# Side-Chain Requirements of an Antibody Fv Designed Against a Glycoside Hydrolase-Like Protein

The target is an Rv2525c-like glycoside hydrolase-like domain-containing protein from Paenibacillus athensensis, possibly represented here by a single domain. The site is mainly helical, with adjoining loop residues, and mixes hydrophobic and charged side chains.

Target sequence: MRMAVGLDSSVNLERVIKQIVQEGYHFAGRYYCQTDHPKLLTPSEARAISAAGVYIVALWKNGYPSSSGYFTYHTGLEDAQMAYNYAKMIIGQPAATPIYFAVDYDAPLEDARGCISEYFRGIVEGIKAATERHGVQYDIGIYGSASVCETVMNQFTDITYAWLSASPGWSDSREFEKWNLKQGPGTTVSGIDIETVVSNGNGGGFKIG

Starting Fv: VH: QVQLQESGAEVMKPGASVKISCKATGYNFTFYSMEWVKQRPGHGLEWIGEIYPQSGITYYNEKFKGKATFTADTSSNTAYMQLSSLTSEDSAVYYCARLLKVEDYWGQGTTLTVSS VL: DIELTQSPATLSVTPGDSVSLSCRASQSVSVLLHWYQQKSHESPRLLIKYAKYLESGIPSRFSGSGSGTDFTLSINSVETEDFGMYFCQQDLKYPDTFGGGTKLEIK

The predicted pose of the binder on its target:
């Protein structure tokens, strides 16, 4: 099995991309979001990462997907439309690559089967609608605990990528083996805090250009 | 606070061209499309098309291809719609709008009157 | 193009009445059907998005339902400020289209 090592970052990587390559990272998880937040992947940054030979993995994280109140069918529809629009129209993300959607808390099973499943039903429908309108297909991923990823992916065949969180104390299904990305320990690169990430070789990274 | 401010009313002769502006404030202009809508009494609301200011990519309703031309100036956060070869059927109120349904915003409307 | 047919064209009611407005699409628009209100000399105002979800600041007397081709906007106990035009709109497929509208007027 060919495992690849990358990172995820809430900070623009343009000025440190050479150091990232030098330290052996093959891909970078970066954020899509609604507002001009510092974490947002920019078109200039995406071109710089790609030109350096590093793959991009897109994670939608808008607002605070860190409690049950965030997750509704309606928010799923909105998040899907906005993530798709940013991916296609702003970044130029290529077809047949995933957008991951974050569940950023240790959700109990009732949330995973309830509000979080309703949210992902909205995601699936929203991505389908945007695909019909714009003609580019993106795969759907989920970031979260092993329990959440397993529960939601079992409910929706359209959700085909899993990114496991490494947050301490979260529920961990050691039997869940269908992950694509697995978050590792935090560290720094040129003074920037990052999380290391391991790929199973099919994390869904893309390049621009 | 998001605001879309359109240029003022226009009175034009048939065959002329007009350029309507829409200045956006209160959000990142390059993150959203700007859409244009025509409203005439008895004809309801008609979607003209949209522009993505970041890329310059446009989508036009086929009814308005050759009639409407969209541009955007990201340095001034202003979208423009030019209407060419005006006829009396172009007399309408024209709105710019941001319609991604997360939060909709509409300009105040620009009244165009085309008369001889 | 996806044609949206609204009925009735005009609906005359007394404040306090409850009403339903219909929008029918010529082909499925999934849940990408939205409702707008427009009062005289004003820009359209989004009321309901994705068939059933209220836009921020819209009173709870408004509700929406439906999916696919048949959609309904309901107003429970009409208030005097509710009189005006109501339009449905789809944005599933280019070009976006609007219904012809329903005028809600005082009886």

Numbering is sequential along each chain, and antibody residues are marked heavy or light. All structures and binding effects described here are computed rather than measured.

## 1. Heavy L99, light V31 and light Y94

This mutant changes heavy L to R at position 99, light V to I at position 31 and light Y to F at position 94. It ranks far worse than the starting design. Neither heavy L99 nor R99 steadily contacts the target, and light I31 still rests on target L77. Light F94 keeps target R133 but loses H134, while hydrogen bonds shift around CDR-H2. These modest differences do not explain the drop.

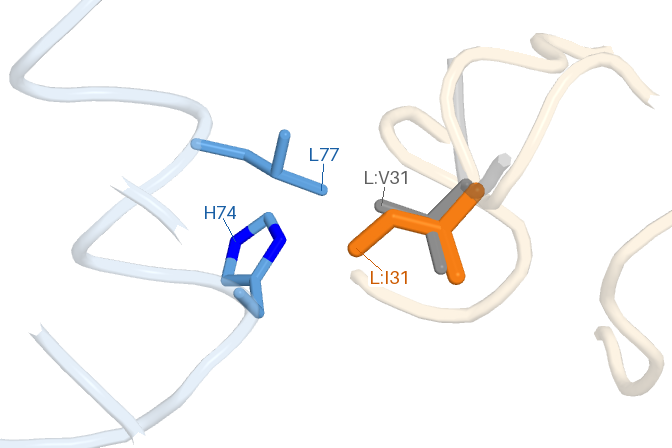
Light V to I at position 31 near target H74 and L77, with the old binder overlaid on the new pose (old side chain gray, new orange, target blue). Only one of the repeated predictions is pictured each time, with dashes for its possible hydrogen bonds; a bond that most other predictions lack is treated as absent in the text.

## 2. Heavy N28, light Y53 and light L92

Heavy N to K at position 28, light Y to F at position 53 and light L to D at position 92 are together computed to be strongly unfavorable. No reliable complex emerges. Light L92 had covered target A129 and E132, where aspartate may sacrifice hydrophobic contact and repel the glutamate.

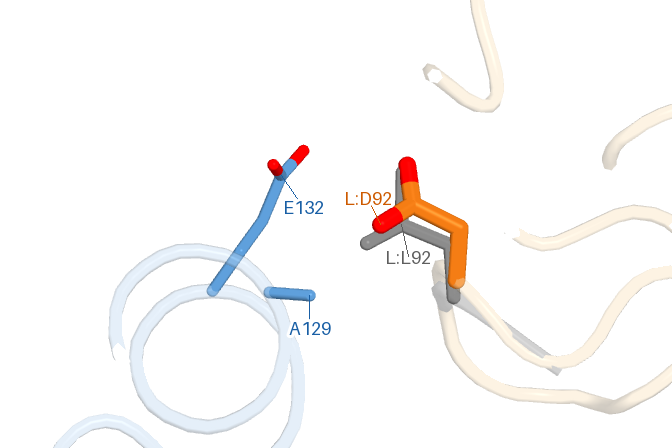
Light L to D at position 92, overlaid on the earlier pose near target A129 and E132.

## 3. Heavy I57, light L32 and light Y53

With heavy I to Y at position 57, light L to R at position 32 and light Y to N at position 53, the ranking is essentially unchanged. Heavy Y57 turns a glancing contact with target M89 into packing, and light R32 keeps target A129 while hydrogen-bonding to Q81. Light N53 stays against target H74. However, heavy Y59 leaves target M89 and heavy Y52 loses its hydrogen bond to target N85, so gains and losses may cancel. The starting design remains the running best.

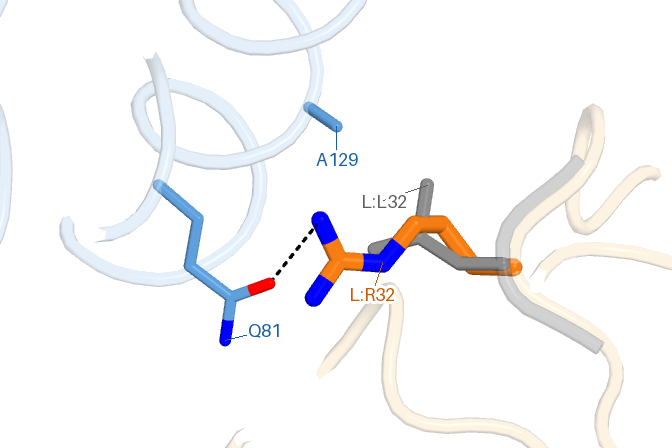
Light L to R at position 32, with target Q81 and A129.

## 4. Light K49, Y50 and D96

The light chain takes K to Y at position 49, Y to N at position 50 and D to N at position 96. The predicted effect is strongly negative, and the binding geometry is uncertain. Neutral side chains cannot preserve the salt bridges from light K49 to target E78 or light D96 to target R133. Light N50 also offers target L77 less surface than the tyrosine did.

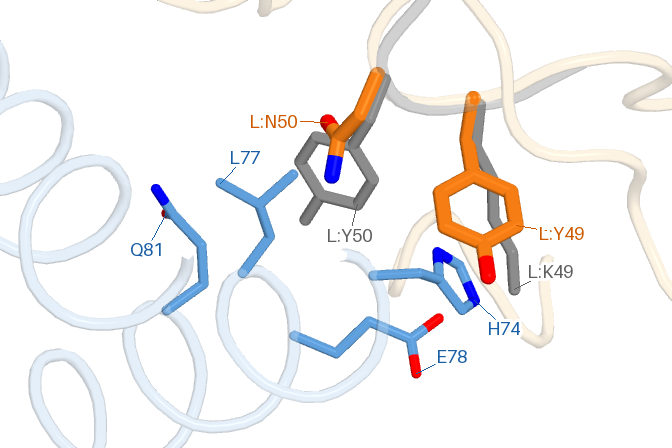
Light K to Y at position 49 and Y to N at position 50, overlaid on the earlier pose near target H74, L77, E78 and Q81.

## 5. Heavy T30, F31 and L99

The heavy chain receives T to P at position 30, F to V at position 31 and L to R at position 99. This mutant ranks better and becomes the running best, carrying all three replacements forward.

In CDR-H1, heavy F31 lay against target T35, D36, L40 and Y86, whereas the smaller valine sits on the helical Y86 and I90. Heavy P30, like the threonine, only grazes target I90, but may stiffen the loop. Heavy R99 makes no stable target contact. Elsewhere, heavy S55 gains a hydrogen bond to the target M89 backbone as heavy Y52 loses its bond to target N85. A closer loop fit is plausible, though no replacement can be credited alone.

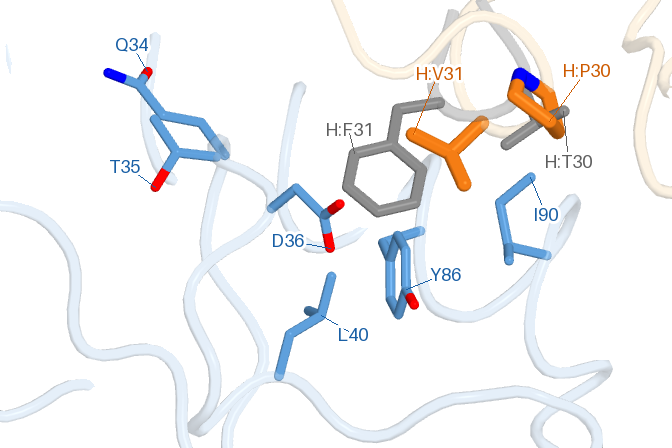
Heavy F to V at position 31 and T to P at position 30, with target Q34, T35, D36, L40, Y86 and I90.

## 6. Heavy K101 and light K93

Pairing heavy K to T at position 101 with light K to N at position 93 ranks far worse than the new running best. The Fv cannot be placed reliably. Heavy K101 only brushed target M82 and N85, whereas light K93 formed a salt bridge with target E132, whose loss may contribute.

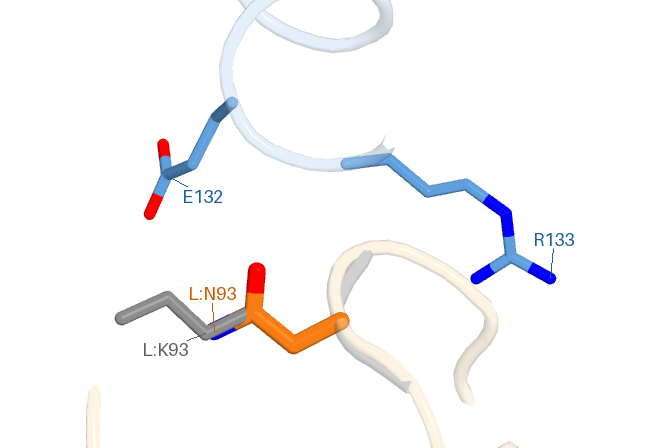
Light K to N at position 93, overlaid on the earlier pose near target E132 and R133.

## 7. Heavy S55, light D91 and light Y94

For heavy S to M at position 55, light D to E at position 91 and light Y to H at position 94, the predicted effect is negative. Heavy M55 exchanges serine's hydrogen bond to the target M89 backbone for packing against M89 and I90, perhaps a poor trade. Light E91 retains the backbone hydrogen bond to target R133. Light H94 adds a hydrogen bond to that arginine but loses target H134.

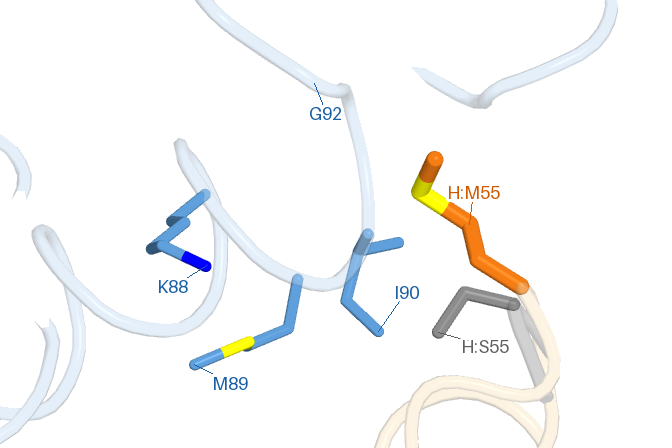
Heavy S to M at position 55, with target K88, M89, I90 and G92.

## 8. Heavy E50, heavy Q54 and light Y53

This mutant combines heavy E to Y at position 50, heavy Q to K at position 54 and light Y to S at position 53. It is computed to be highly unfavorable and lacks a dependable pose. Removing heavy E50 deprives target R133 of a salt-bridge partner. Packing by heavy Q54 against target P43 and I90, and by light Y53 against target H74, may also suffer.

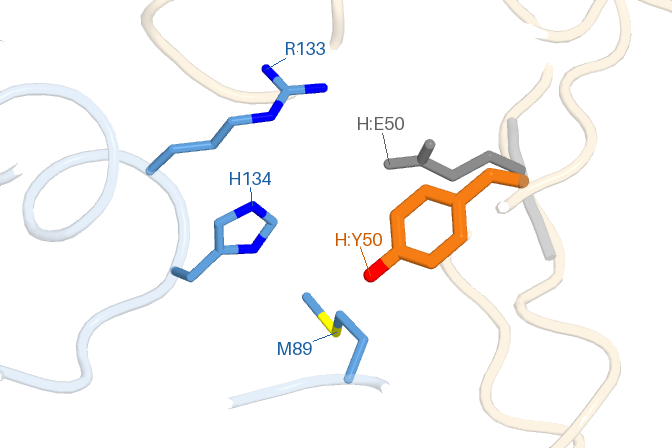
Heavy E to Y at position 50, overlaid on the earlier pose near target M89, R133 and H134.

## 9. Light D91 and Y94

Light D to V at position 91 with Y to A at position 94 ranks much worse, leaving the new contacts uncertain. In CDR-L3, light D91 made a backbone hydrogen bond to target R133, and light Y94 lay against target R133 and H134. Alanine probably cannot fill the space that the ring vacates.

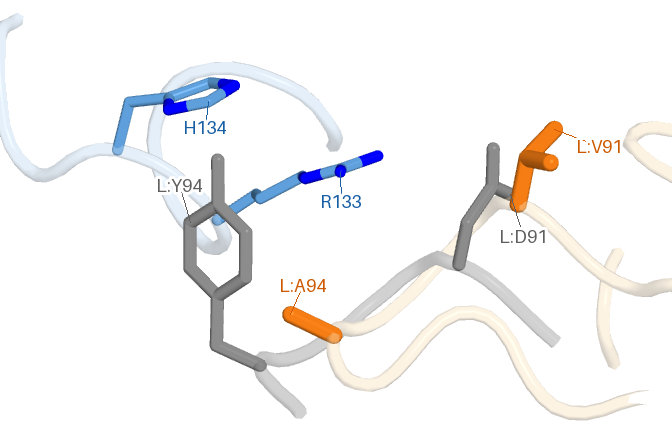
Light Y to A at position 94 and D to V at position 91, with target R133 and H134.

## 10. Light L32, K49 and Y53

The light-chain replacements are L to W at position 32, K to N at position 49 and Y to N at position 53. Their predicted effect is sharply negative, with no trustworthy pose. Light N53 was tolerated in mutant 3, so likelier causes are the lost salt bridge to target E78 or tryptophan crowding target A129.

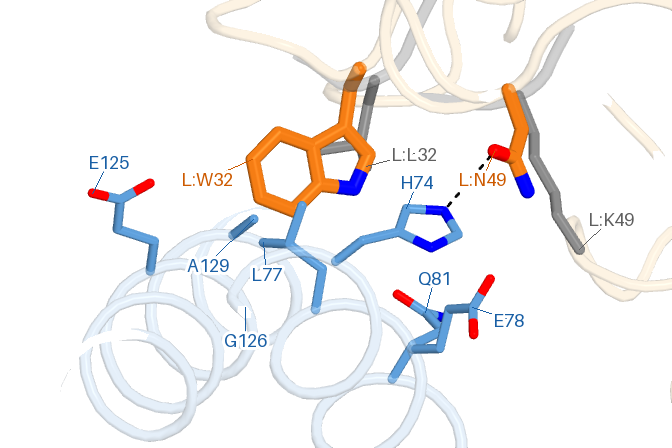
Light L to W at position 32 and K to N at position 49, with target H74, L77, E78, Q81, E125, G126 and A129.

## 11. Heavy N28, E50 and Q54

A heavy chain with N to K at position 28, E to Q at position 50 and Q to F at position 54 ranks far worse. Heavy K28 gains a salt bridge to target D36, and heavy F54 keeps contact with target P43 and I90. However, heavy Q50 reduces the salt bridge with target R133 to a hydrogen bond, and heavy V31 leaves target Y86 and I90. These losses appear to dominate.

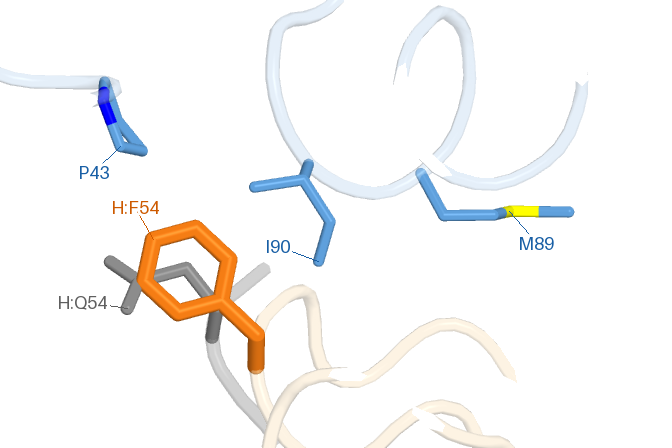
Heavy Q to F at position 54, with target P43, M89 and I90.

## 12. Light K49 and L92

Light K to W at position 49 and L to D at position 92 are jointly computed to be very unfavorable. The complex is poorly defined. Both replacements plausibly spoil charge complementarity, by removing the lysine paired with target E78 and placing an acid beside target E132.

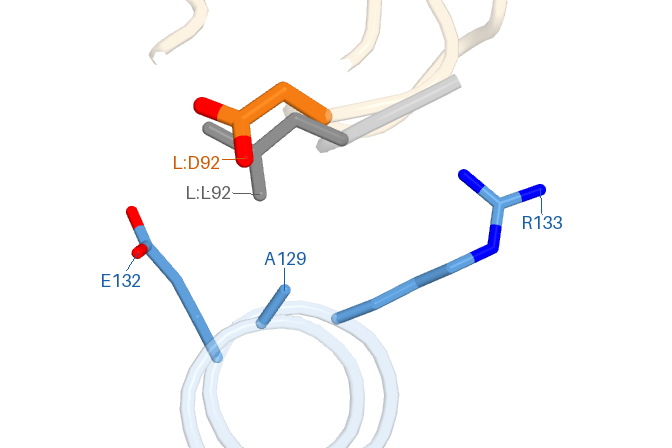
Light L to D at position 92, overlaid on the earlier pose near target A129, E132 and R133.

## 13. Heavy Y52 and Q54

Changing heavy Y to I at position 52 and Q to V at position 54 has a large negative predicted effect. No convincing arrangement is found. Heavy Y52 lay on target M89 and heavy Q54 on target P43 and I90, surfaces that shorter, branched side chains may fail to reach.

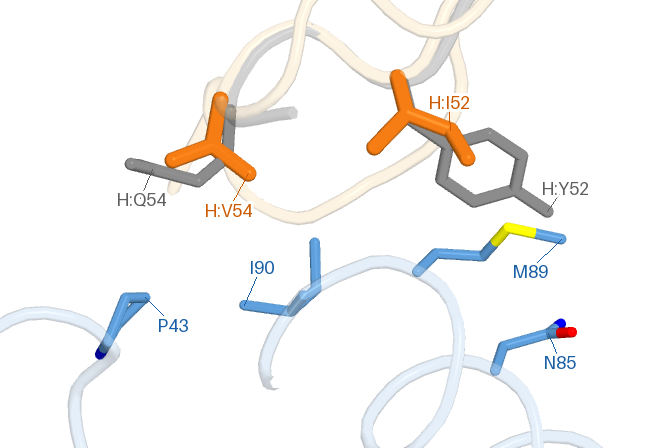
Heavy Y to I at position 52 and Q to V at position 54, overlaid on the earlier pose near target P43, N85, M89 and I90.

## 14. Heavy F29 and light Y94

Heavy F to Y at position 29 with light Y to F at position 94 is computed to be favorable, and both replacements are kept. Heavy Y29 lies against target Q34 and T35, where phenylalanine had no lasting contact. Light F94 retains target R133 and H134, suggesting that this packing does not need the hydroxyl. Heavy Y59 gains a hydrogen bond to target H134, while heavy Q54 leaves target P43. Neither replacement's contribution is isolated.

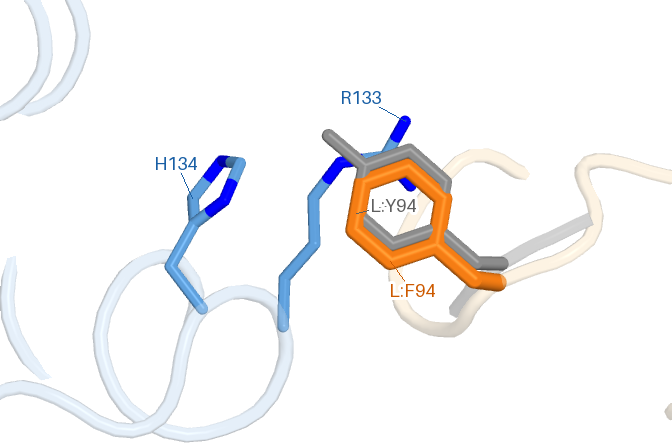
Light Y to F at position 94, with target R133 and H134.

## The resulting design and what the target favors

Mutant 14 is the best overall and ranks better than the start, carrying heavy Y29, P30, V31 and R99 with light F94.

Final Fv: VH: QVQLQESGAEVMKPGASVKISCKATGYNYPVYSMEWVKQRPGHGLEWIGEIYPQSGITYYNEKFKGKATFTADTSSNTAYMQLSSLTSEDSAVYYCARRLKVEDYWGQGTTLTVSS VL: DIELTQSPATLSVTPGDSVSLSCRASQSVSVLLHWYQQKSHESPRLLIKYAKYLESGIPSRFSGSGSGTDFTLSINSVETEDFGMYFCQQDLKFPDTFGGGTKLEIK

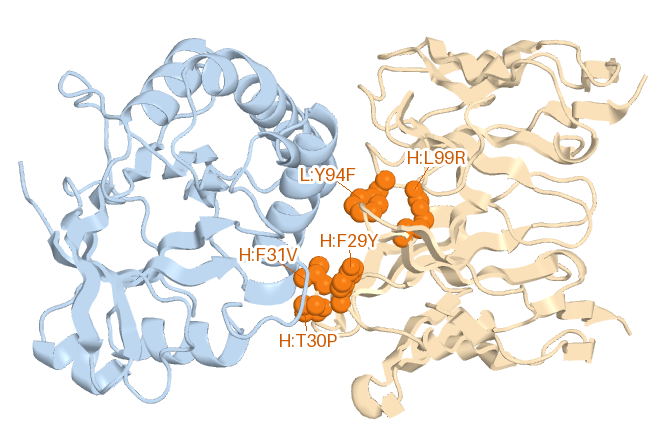
The final complex, with the target pale blue, the binder pale orange and side chains that differ from the start as orange spheres.

The predictions favor complementary charges: acidic heavy E50 and light D96 at target R133, light K49 at target E78, and light K93 at target E132. They also favor aromatic rings at light 94 against target R133 and H134, at heavy 52 against target M89, and at light 50 against target L77. Heavy Y29 and P30 suit the target loop around Q34, compact heavy V31 suits target Y86 and I90, and small, polar heavy S55 suits the target M89 backbone.

The predictions disfavor neutralizing the salt bridges, shrinking those rings or replacing hydrophobic light L92 with an acid. Because replacements come in groups, these preferences remain inferences: heavy R99 and light F94 each occur in both better- and worse-ranking mutants.